The starting design is a 117-residue nanobody, modelled with its CDR1 and CDR3 loops against a winged helix-turn-helix domain-containing protein from Vibrio. Nothing here has been measured: the structures and the outcomes are all computed predictions.

Target sequence, possibly one domain of the protein: MSKVTQAKQVIEHVAKYGSINSIEAIRHYGITRLSAVVYSLKNTQHALKEGTRDGKFTVYVPDFDARLGALKAAQEVELRDAKTGADAARISAHYTALFMKVHQQMK

Starting nanobody: QVQLVESGGGLVQPGGSLRLSCAASRSITLAYRMGWYRQAPGKERESVASHSDDGSTNYADSVKGRFTISRDNAKNTVYLQMNSLKPEDTAVYYCTTLHKVLGEESWGQGTQVTVSS

Residues are numbered sequentially along each chain, not by an antibody scheme. In CDR1, R26 forms a salt bridge with the target's E78, T29 hydrogen-bonds to its D81, and L30 rests against its V77, all along a helix. In CDR3, H99 hydrogen-bonds to target E78 and Y95, and E104 to target H94. The nanobody's V101 and L102 meet a target loop around Q45 and the helices nearby.

Each mutant carries one edit and is compared with the parent, the best design so far.

## Leucine at 31

Problem: What does A31L do in CDR1?

Solution: The prediction is essentially unchanged, so the parent stays. Alanine has no steady contact, whereas leucine reaches target A74, V77 and E78. The nanobody's R26 also comes against the target's R90, bringing two positive charges together, which may offset the extra packing.

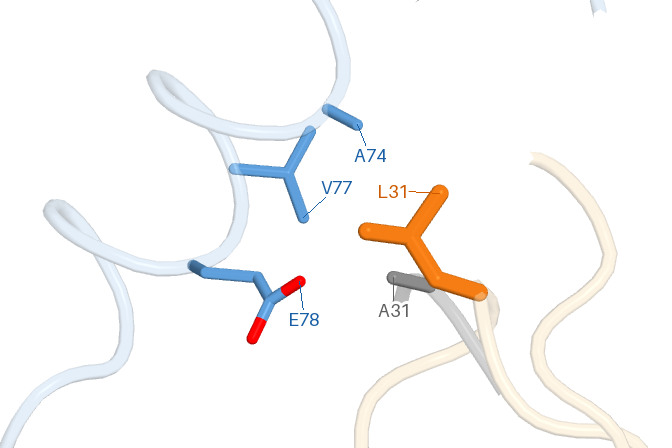
A31L beside target A74, V77 and E78, with the old side chain gray, the new one orange and target residues blue. Throughout, dashed lines are the polar contacts of just the one model drawn; the description keeps to bonds found in a majority of the models.

## Asparagine at 27

Problem: How does S27N fare in the same loop?

Solution: It gives a predicted loss. Serine only grazes target D81, yet with asparagine the complex can no longer be placed with confidence. So light a contact hardly explains the result.

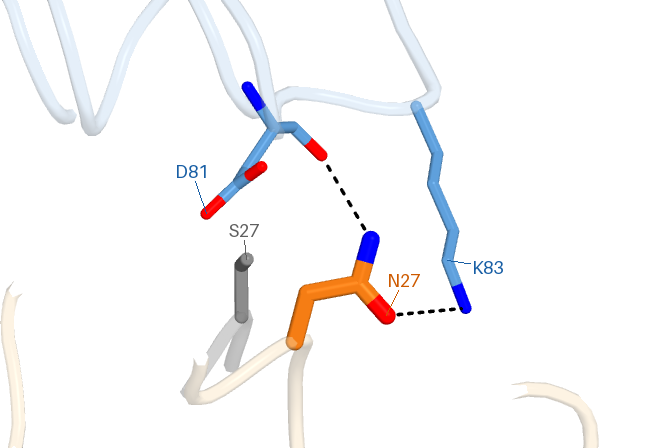
S27N with target D81 and K83.

## Aspartate at 27

Problem: What about a charged side chain, S27D?

Solution: This is also a predicted loss, with no reliable pose. Aspartate could repel target D81, but neutral asparagine loses too, so the shared cause may be serine's small size or its effect on loop shape.

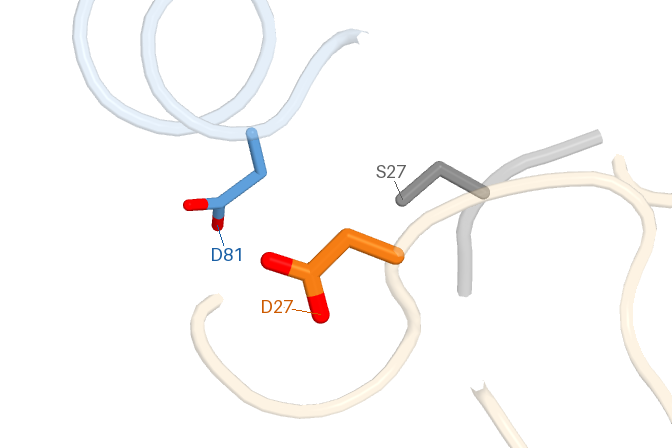
S27D with target D81.

## Isoleucine at 101

Problem: What follows from V101I in CDR3?

Solution: A large predicted loss follows. Valine nestles among target T44, A70 and A74 while its backbone hydrogen-bonds to that of Q45. Isoleucine adds just one carbon, but the placement becomes uncertain, suggesting a site with little spare room.

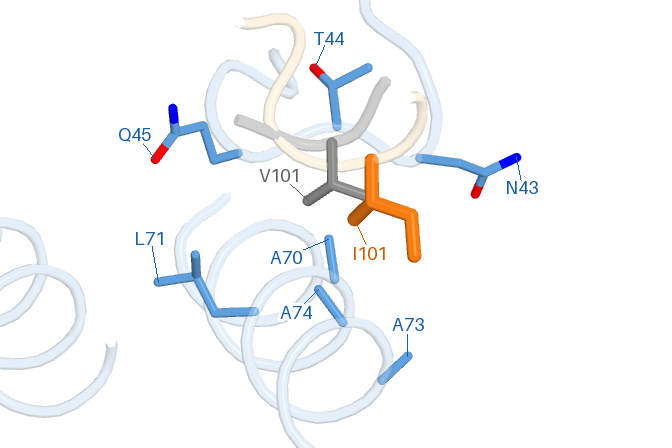
V101I among target T44, Q45, A70 and A74.

## Lysine at 101

Problem: How does V101K compare with the parent?

Solution: The predicted loss is large, and no trustworthy pose emerges. Lysine is long and charged, a likely mismatch for the small, mostly nonpolar space that valine fills between target T44, A70 and A74.

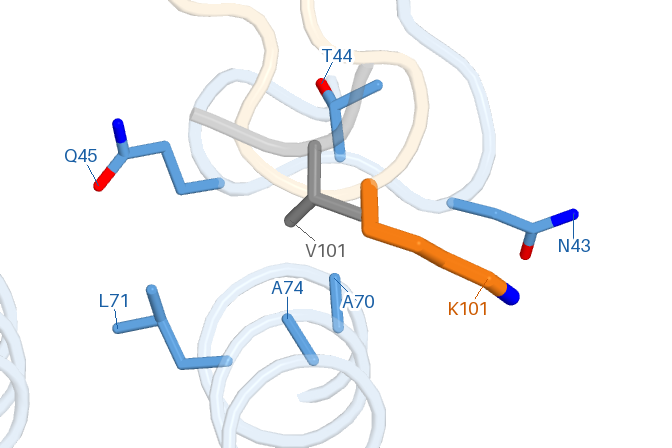
V101K among target T44, Q45, A70 and A74.

## Glycine at 30

Problem: What happens when L30G removes a CDR1 side chain?

Solution: The mutant shows a predicted loss. Leucine makes a hydrophobic contact with target V77, which glycine cannot supply, and glycine may also loosen the loop. The binding position is left in doubt.

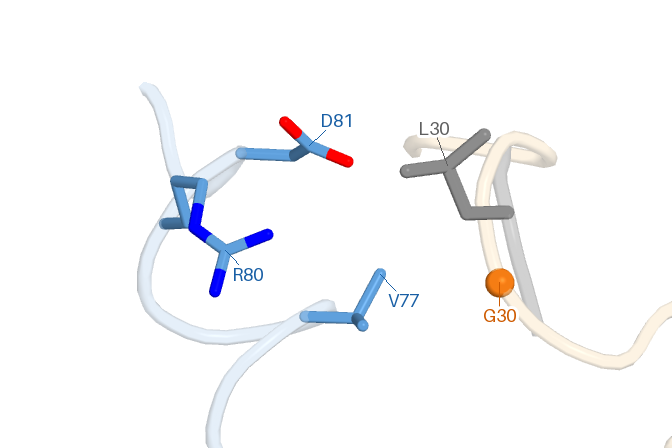
L30G near target V77, R80 and D81.

## Glutamate at 30

Problem: And if the edit is L30E?

Solution: That brings a large predicted loss, with no dependable pose. A carboxylate is a poor substitute for leucine against target V77, and the acidic E78 and D81 on the same helix probably make it less welcome still.

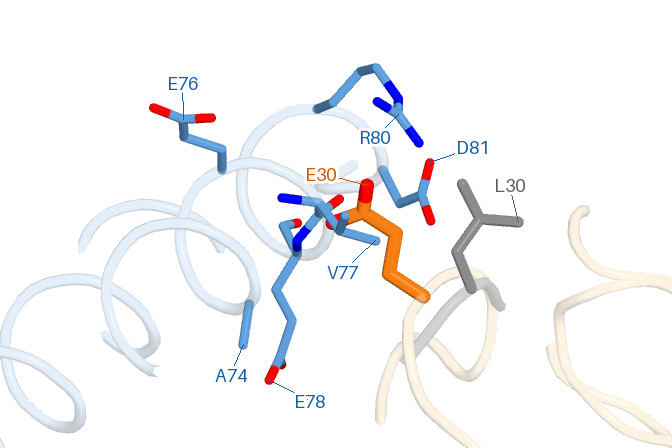
L30E laid onto the parent's pose, near target V77, E78 and D81.

## Phenylalanine at 29

Problem: What is the effect of T29F, one position earlier?

Solution: The result is a large predicted loss. Threonine sits against target D81 and hydrogen-bonds to it. Phenylalanine is much bulkier and has no hydroxyl to offer, either of which could explain why the pose becomes uncertain.

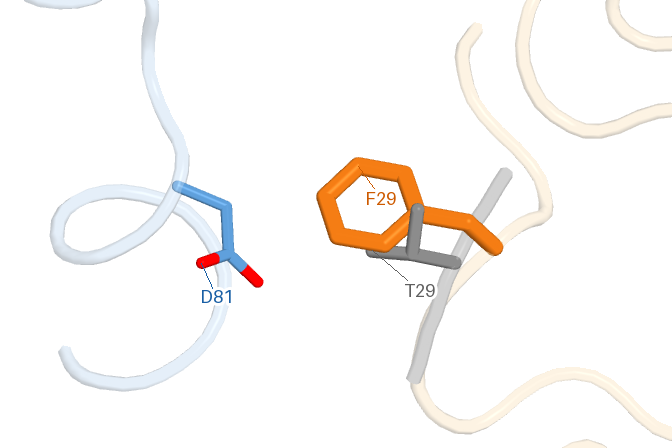
T29F with target D81.

## Isoleucine at 30

Problem: What does the isomer swap L30I do?

Solution: It produces a large predicted loss, and the complex has no convincing arrangement. Isoleucine matches leucine in size and greasiness but branches closer to the backbone. Taken with glycine and glutamate, this suggests that leucine's particular shape matters, whether for meeting target V77 or for shaping CDR1.

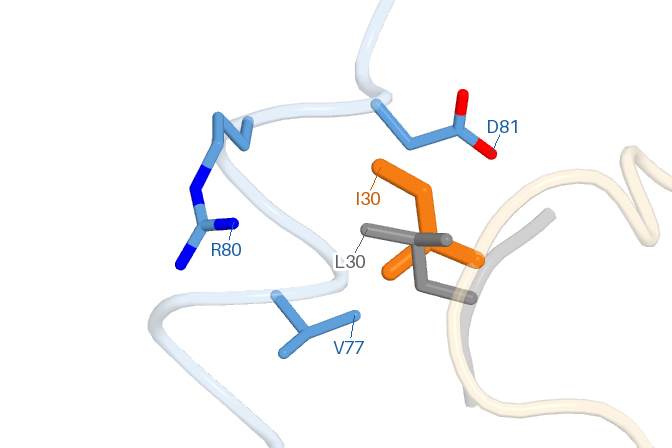
L30I near target V77, R80 and D81.

## Tyrosine at 99

Problem: How does CDR3 respond to H99Y?

Solution: With a large predicted loss. Histidine hydrogen-bonds to both target E78 and Y95, while the mutant cannot be positioned reliably. Tyrosine can form hydrogen bonds too, but its hydroxyl lies farther out and probably cannot reproduce that geometry.

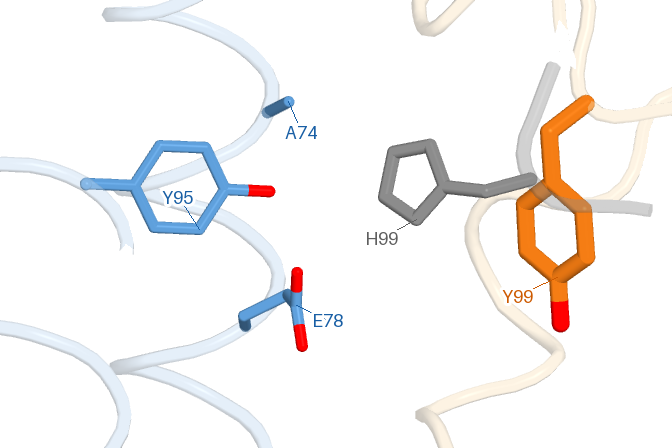
H99Y with target A74, E78 and Y95.

## Isoleucine at 103

Problem: What comes of G103I, further along CDR3?

Solution: A large predicted gain makes this mutant the new parent. Glycine has no lasting contact, but isoleucine settles against target I11, T44 and H46, plausibly covering nonpolar surface that was going unused.

The neighbours adjust as well. The nanobody's L102 adds a backbone hydrogen bond to target H46, and its E105 forms a salt bridge with target K8. In exchange, L102 leaves target Y95 and E104 gives up its bond to target H94.

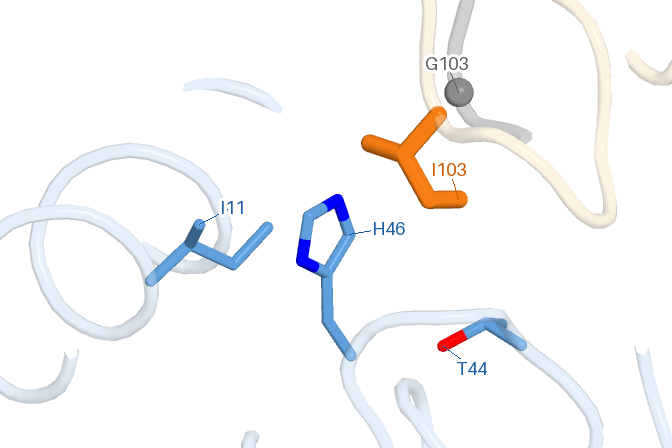
G103I with target I11, T44 and H46.

## Isoleucine at 101, beside I103

Problem: How does V101I fare in the new parent?

Solution: It is a predicted loss here too, though this time there is a pose to read. Isoleucine keeps the backbone bond to target Q45 and the contacts with A70 and A74, but loses T44. The larger side chain seems to sit less well than valine.

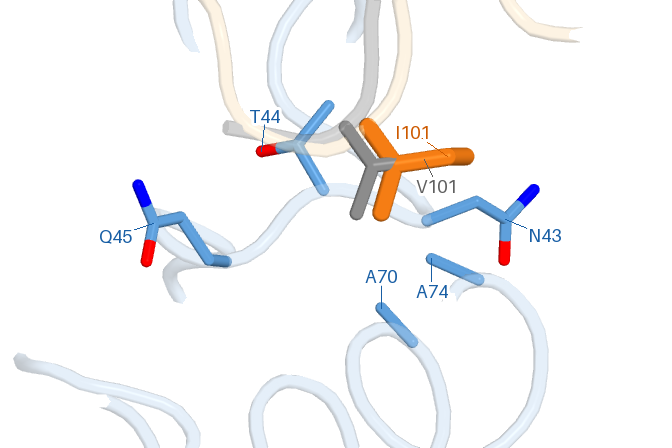
V101I with target T44, Q45, A70 and A74.

## Glutamate at 29

Problem: What does T29E do to this parent?

Solution: The edit leads to a predicted loss. Threonine here touches target V77 and hydrogen-bonds to D81, while glutamate instead puts a negative charge near that aspartate. A backbone hydrogen bond from the nanobody's own A74 to target K83 also disappears. Like phenylalanine, glutamate lacks the small hydroxyl side chain that appears to suit D81.

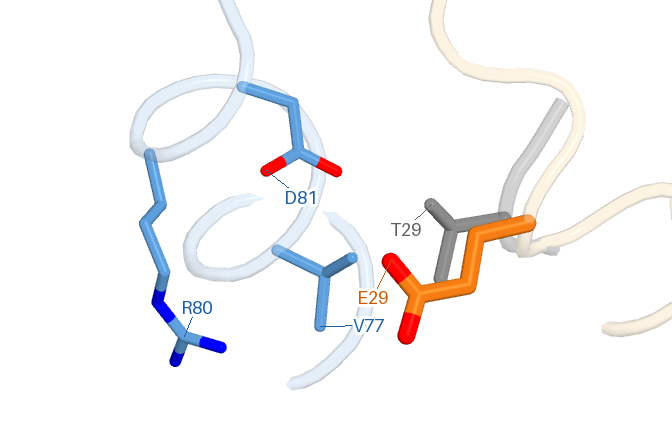
T29E with target V77, R80 and D81.

## Tyrosine at 52

Problem: What happens with S52Y, over in CDR2?

Solution: There is a predicted gain, and Y52 is carried forward with I103. Neither serine nor tyrosine makes steady contact with the target, so the contacts do not explain it. An effect within the nanobody is possible.

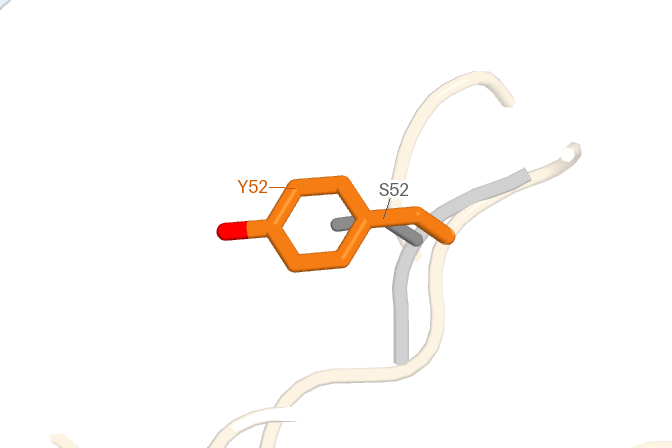
S52Y, with no target residue close enough to be drawn.

## Tyrosine at 26

Problem: Back in CDR1, what is the outcome of R26Y?

Solution: A predicted loss. In the parent, arginine forms a salt bridge with target E78 and lies against H94, hydrogen-bonding to it. Tyrosine merely brushes E78, and the nanobody shifts. Its T29 loses target V77 and D81, and its A74 loses target K83. This ring appears to fit poorly enough to unsettle contacts well beyond its own.

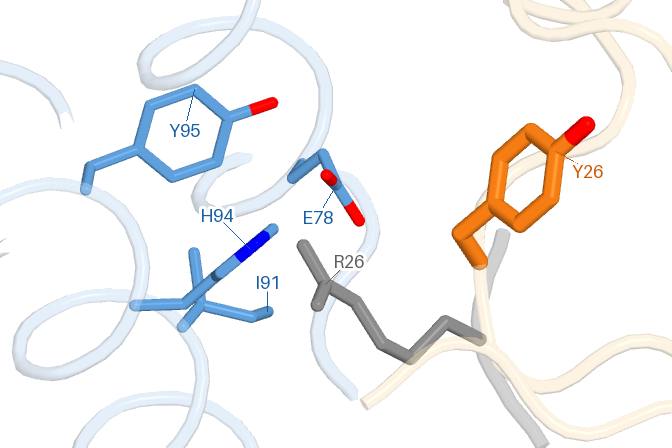
R26Y with target E78, I91, H94 and Y95.

## Glutamine at 105

Problem: What does neutralizing a CDR3 charge with E105Q do?

Solution: The mutant comes out with a predicted loss. Glutamate lies against target K8 and forms a salt bridge, while the similarly sized glutamine hardly reaches it. The nanobody's L30 picks up a contact with target E78, but that apparently does not make up for the charge pair.

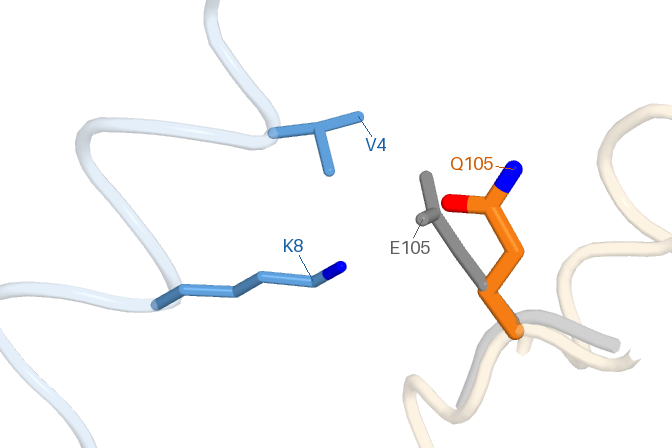
E105Q with target V4 and K8.

## Histidine at 26

Problem: How does R26H compare with the parent?

Solution: It earns a predicted gain and joins Y52 and I103 in the parent. Histidine gives up the salt bridge but keeps the hydrogen bond to target H94, and tucks against E78, R90 and I91. The nanobody's Q3 now meets target R90, and its S27 adds contact and a backbone hydrogen bond with E78, though T29 leaves V77. A compact polar ring seems to suit this spot better than either long arginine or bulky tyrosine.

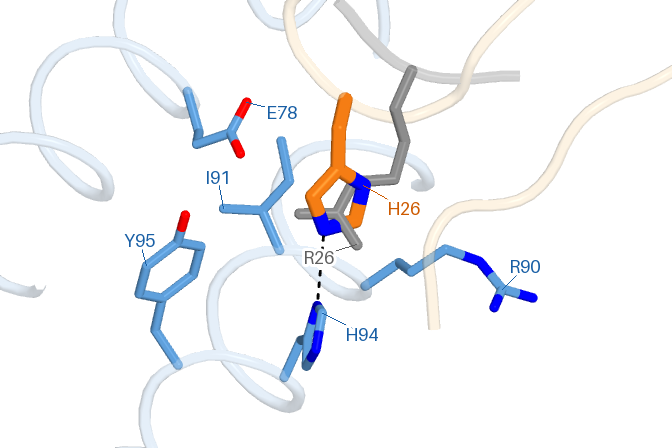
R26H with target E78, R90, I91 and H94.

## Phenylalanine at 102

Problem: What is the effect of L102F in CDR3?

Solution: It causes a large predicted loss, and the parent is kept. Leucine rests against target Q45 and L98, with its backbone bonded to Q45 and H46. The mutant has no reliable pose, perhaps because the rigid ring cannot fit while those backbone bonds stay in place.

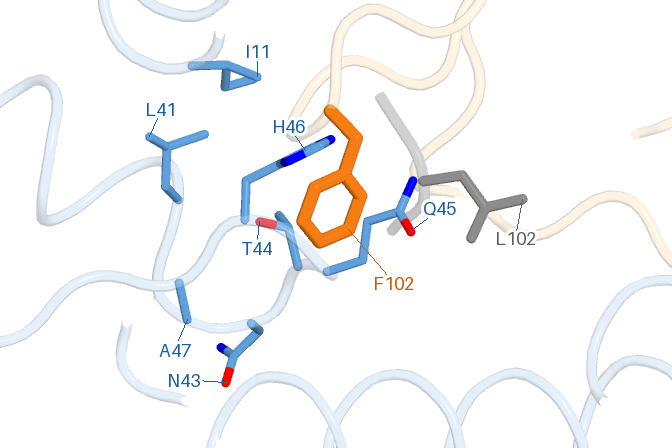
L102F laid onto the parent's pose, near target T44, Q45 and H46.

The best design overall carries R26H, S52Y and G103I. It shows a large predicted gain over the start, and its interface is modelled with confidence.

Final nanobody: QVQLVESGGGLVQPGGSLRLSCAASHSITLAYRMGWYRQAPGKERESVASHYDDGSTNYADSVKGRFTISRDNAKNTVYLQMNSLKPEDTAVYYCTTLHKVLIEESWGQGTQVTVSS

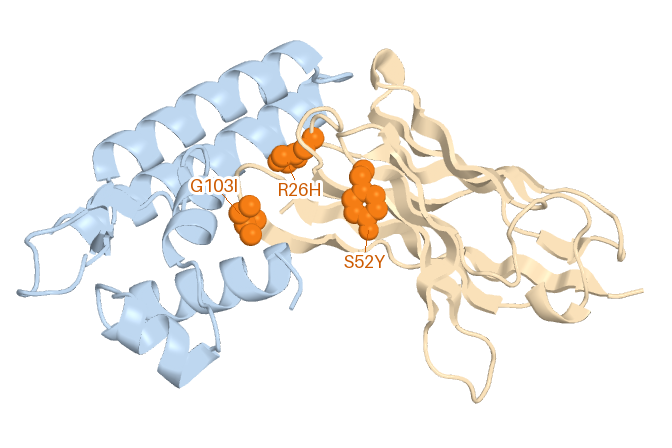
The whole final complex, with the target pale blue, the nanobody pale orange and the side chains that differ from the start as orange spheres.

So what does this target want from a binder? Around its T44–H46 loop, the predictions favor CDR3 backbone hydrogen bonds supported by closely fitted aliphatic side chains: valine at 101, leucine at 102 and isoleucine at 103, which also reaches target I11. They also favor histidine at 99, bonded to target E78, and a negative charge at 105 opposite target K8.

Along the helix bearing V77, E78 and D81, they favor small hydroxyl side chains at the nanobody's 27 and 29, and leucine at 30. At 26, a compact histidine bridges to target R90, I91 and H94. Tyrosine at 52 is favored too, for reasons the interface does not reveal.

The predictions argue against acidic side chains near target D81, large aromatic rings at the nanobody's 26, 29, 99 and 102, and extra bulk or a lysine at 101. Even conservative swaps at 30 and 101 bring predicted losses, while the one large predicted gain comes from giving position 103 a hydrophobic side chain where it had none.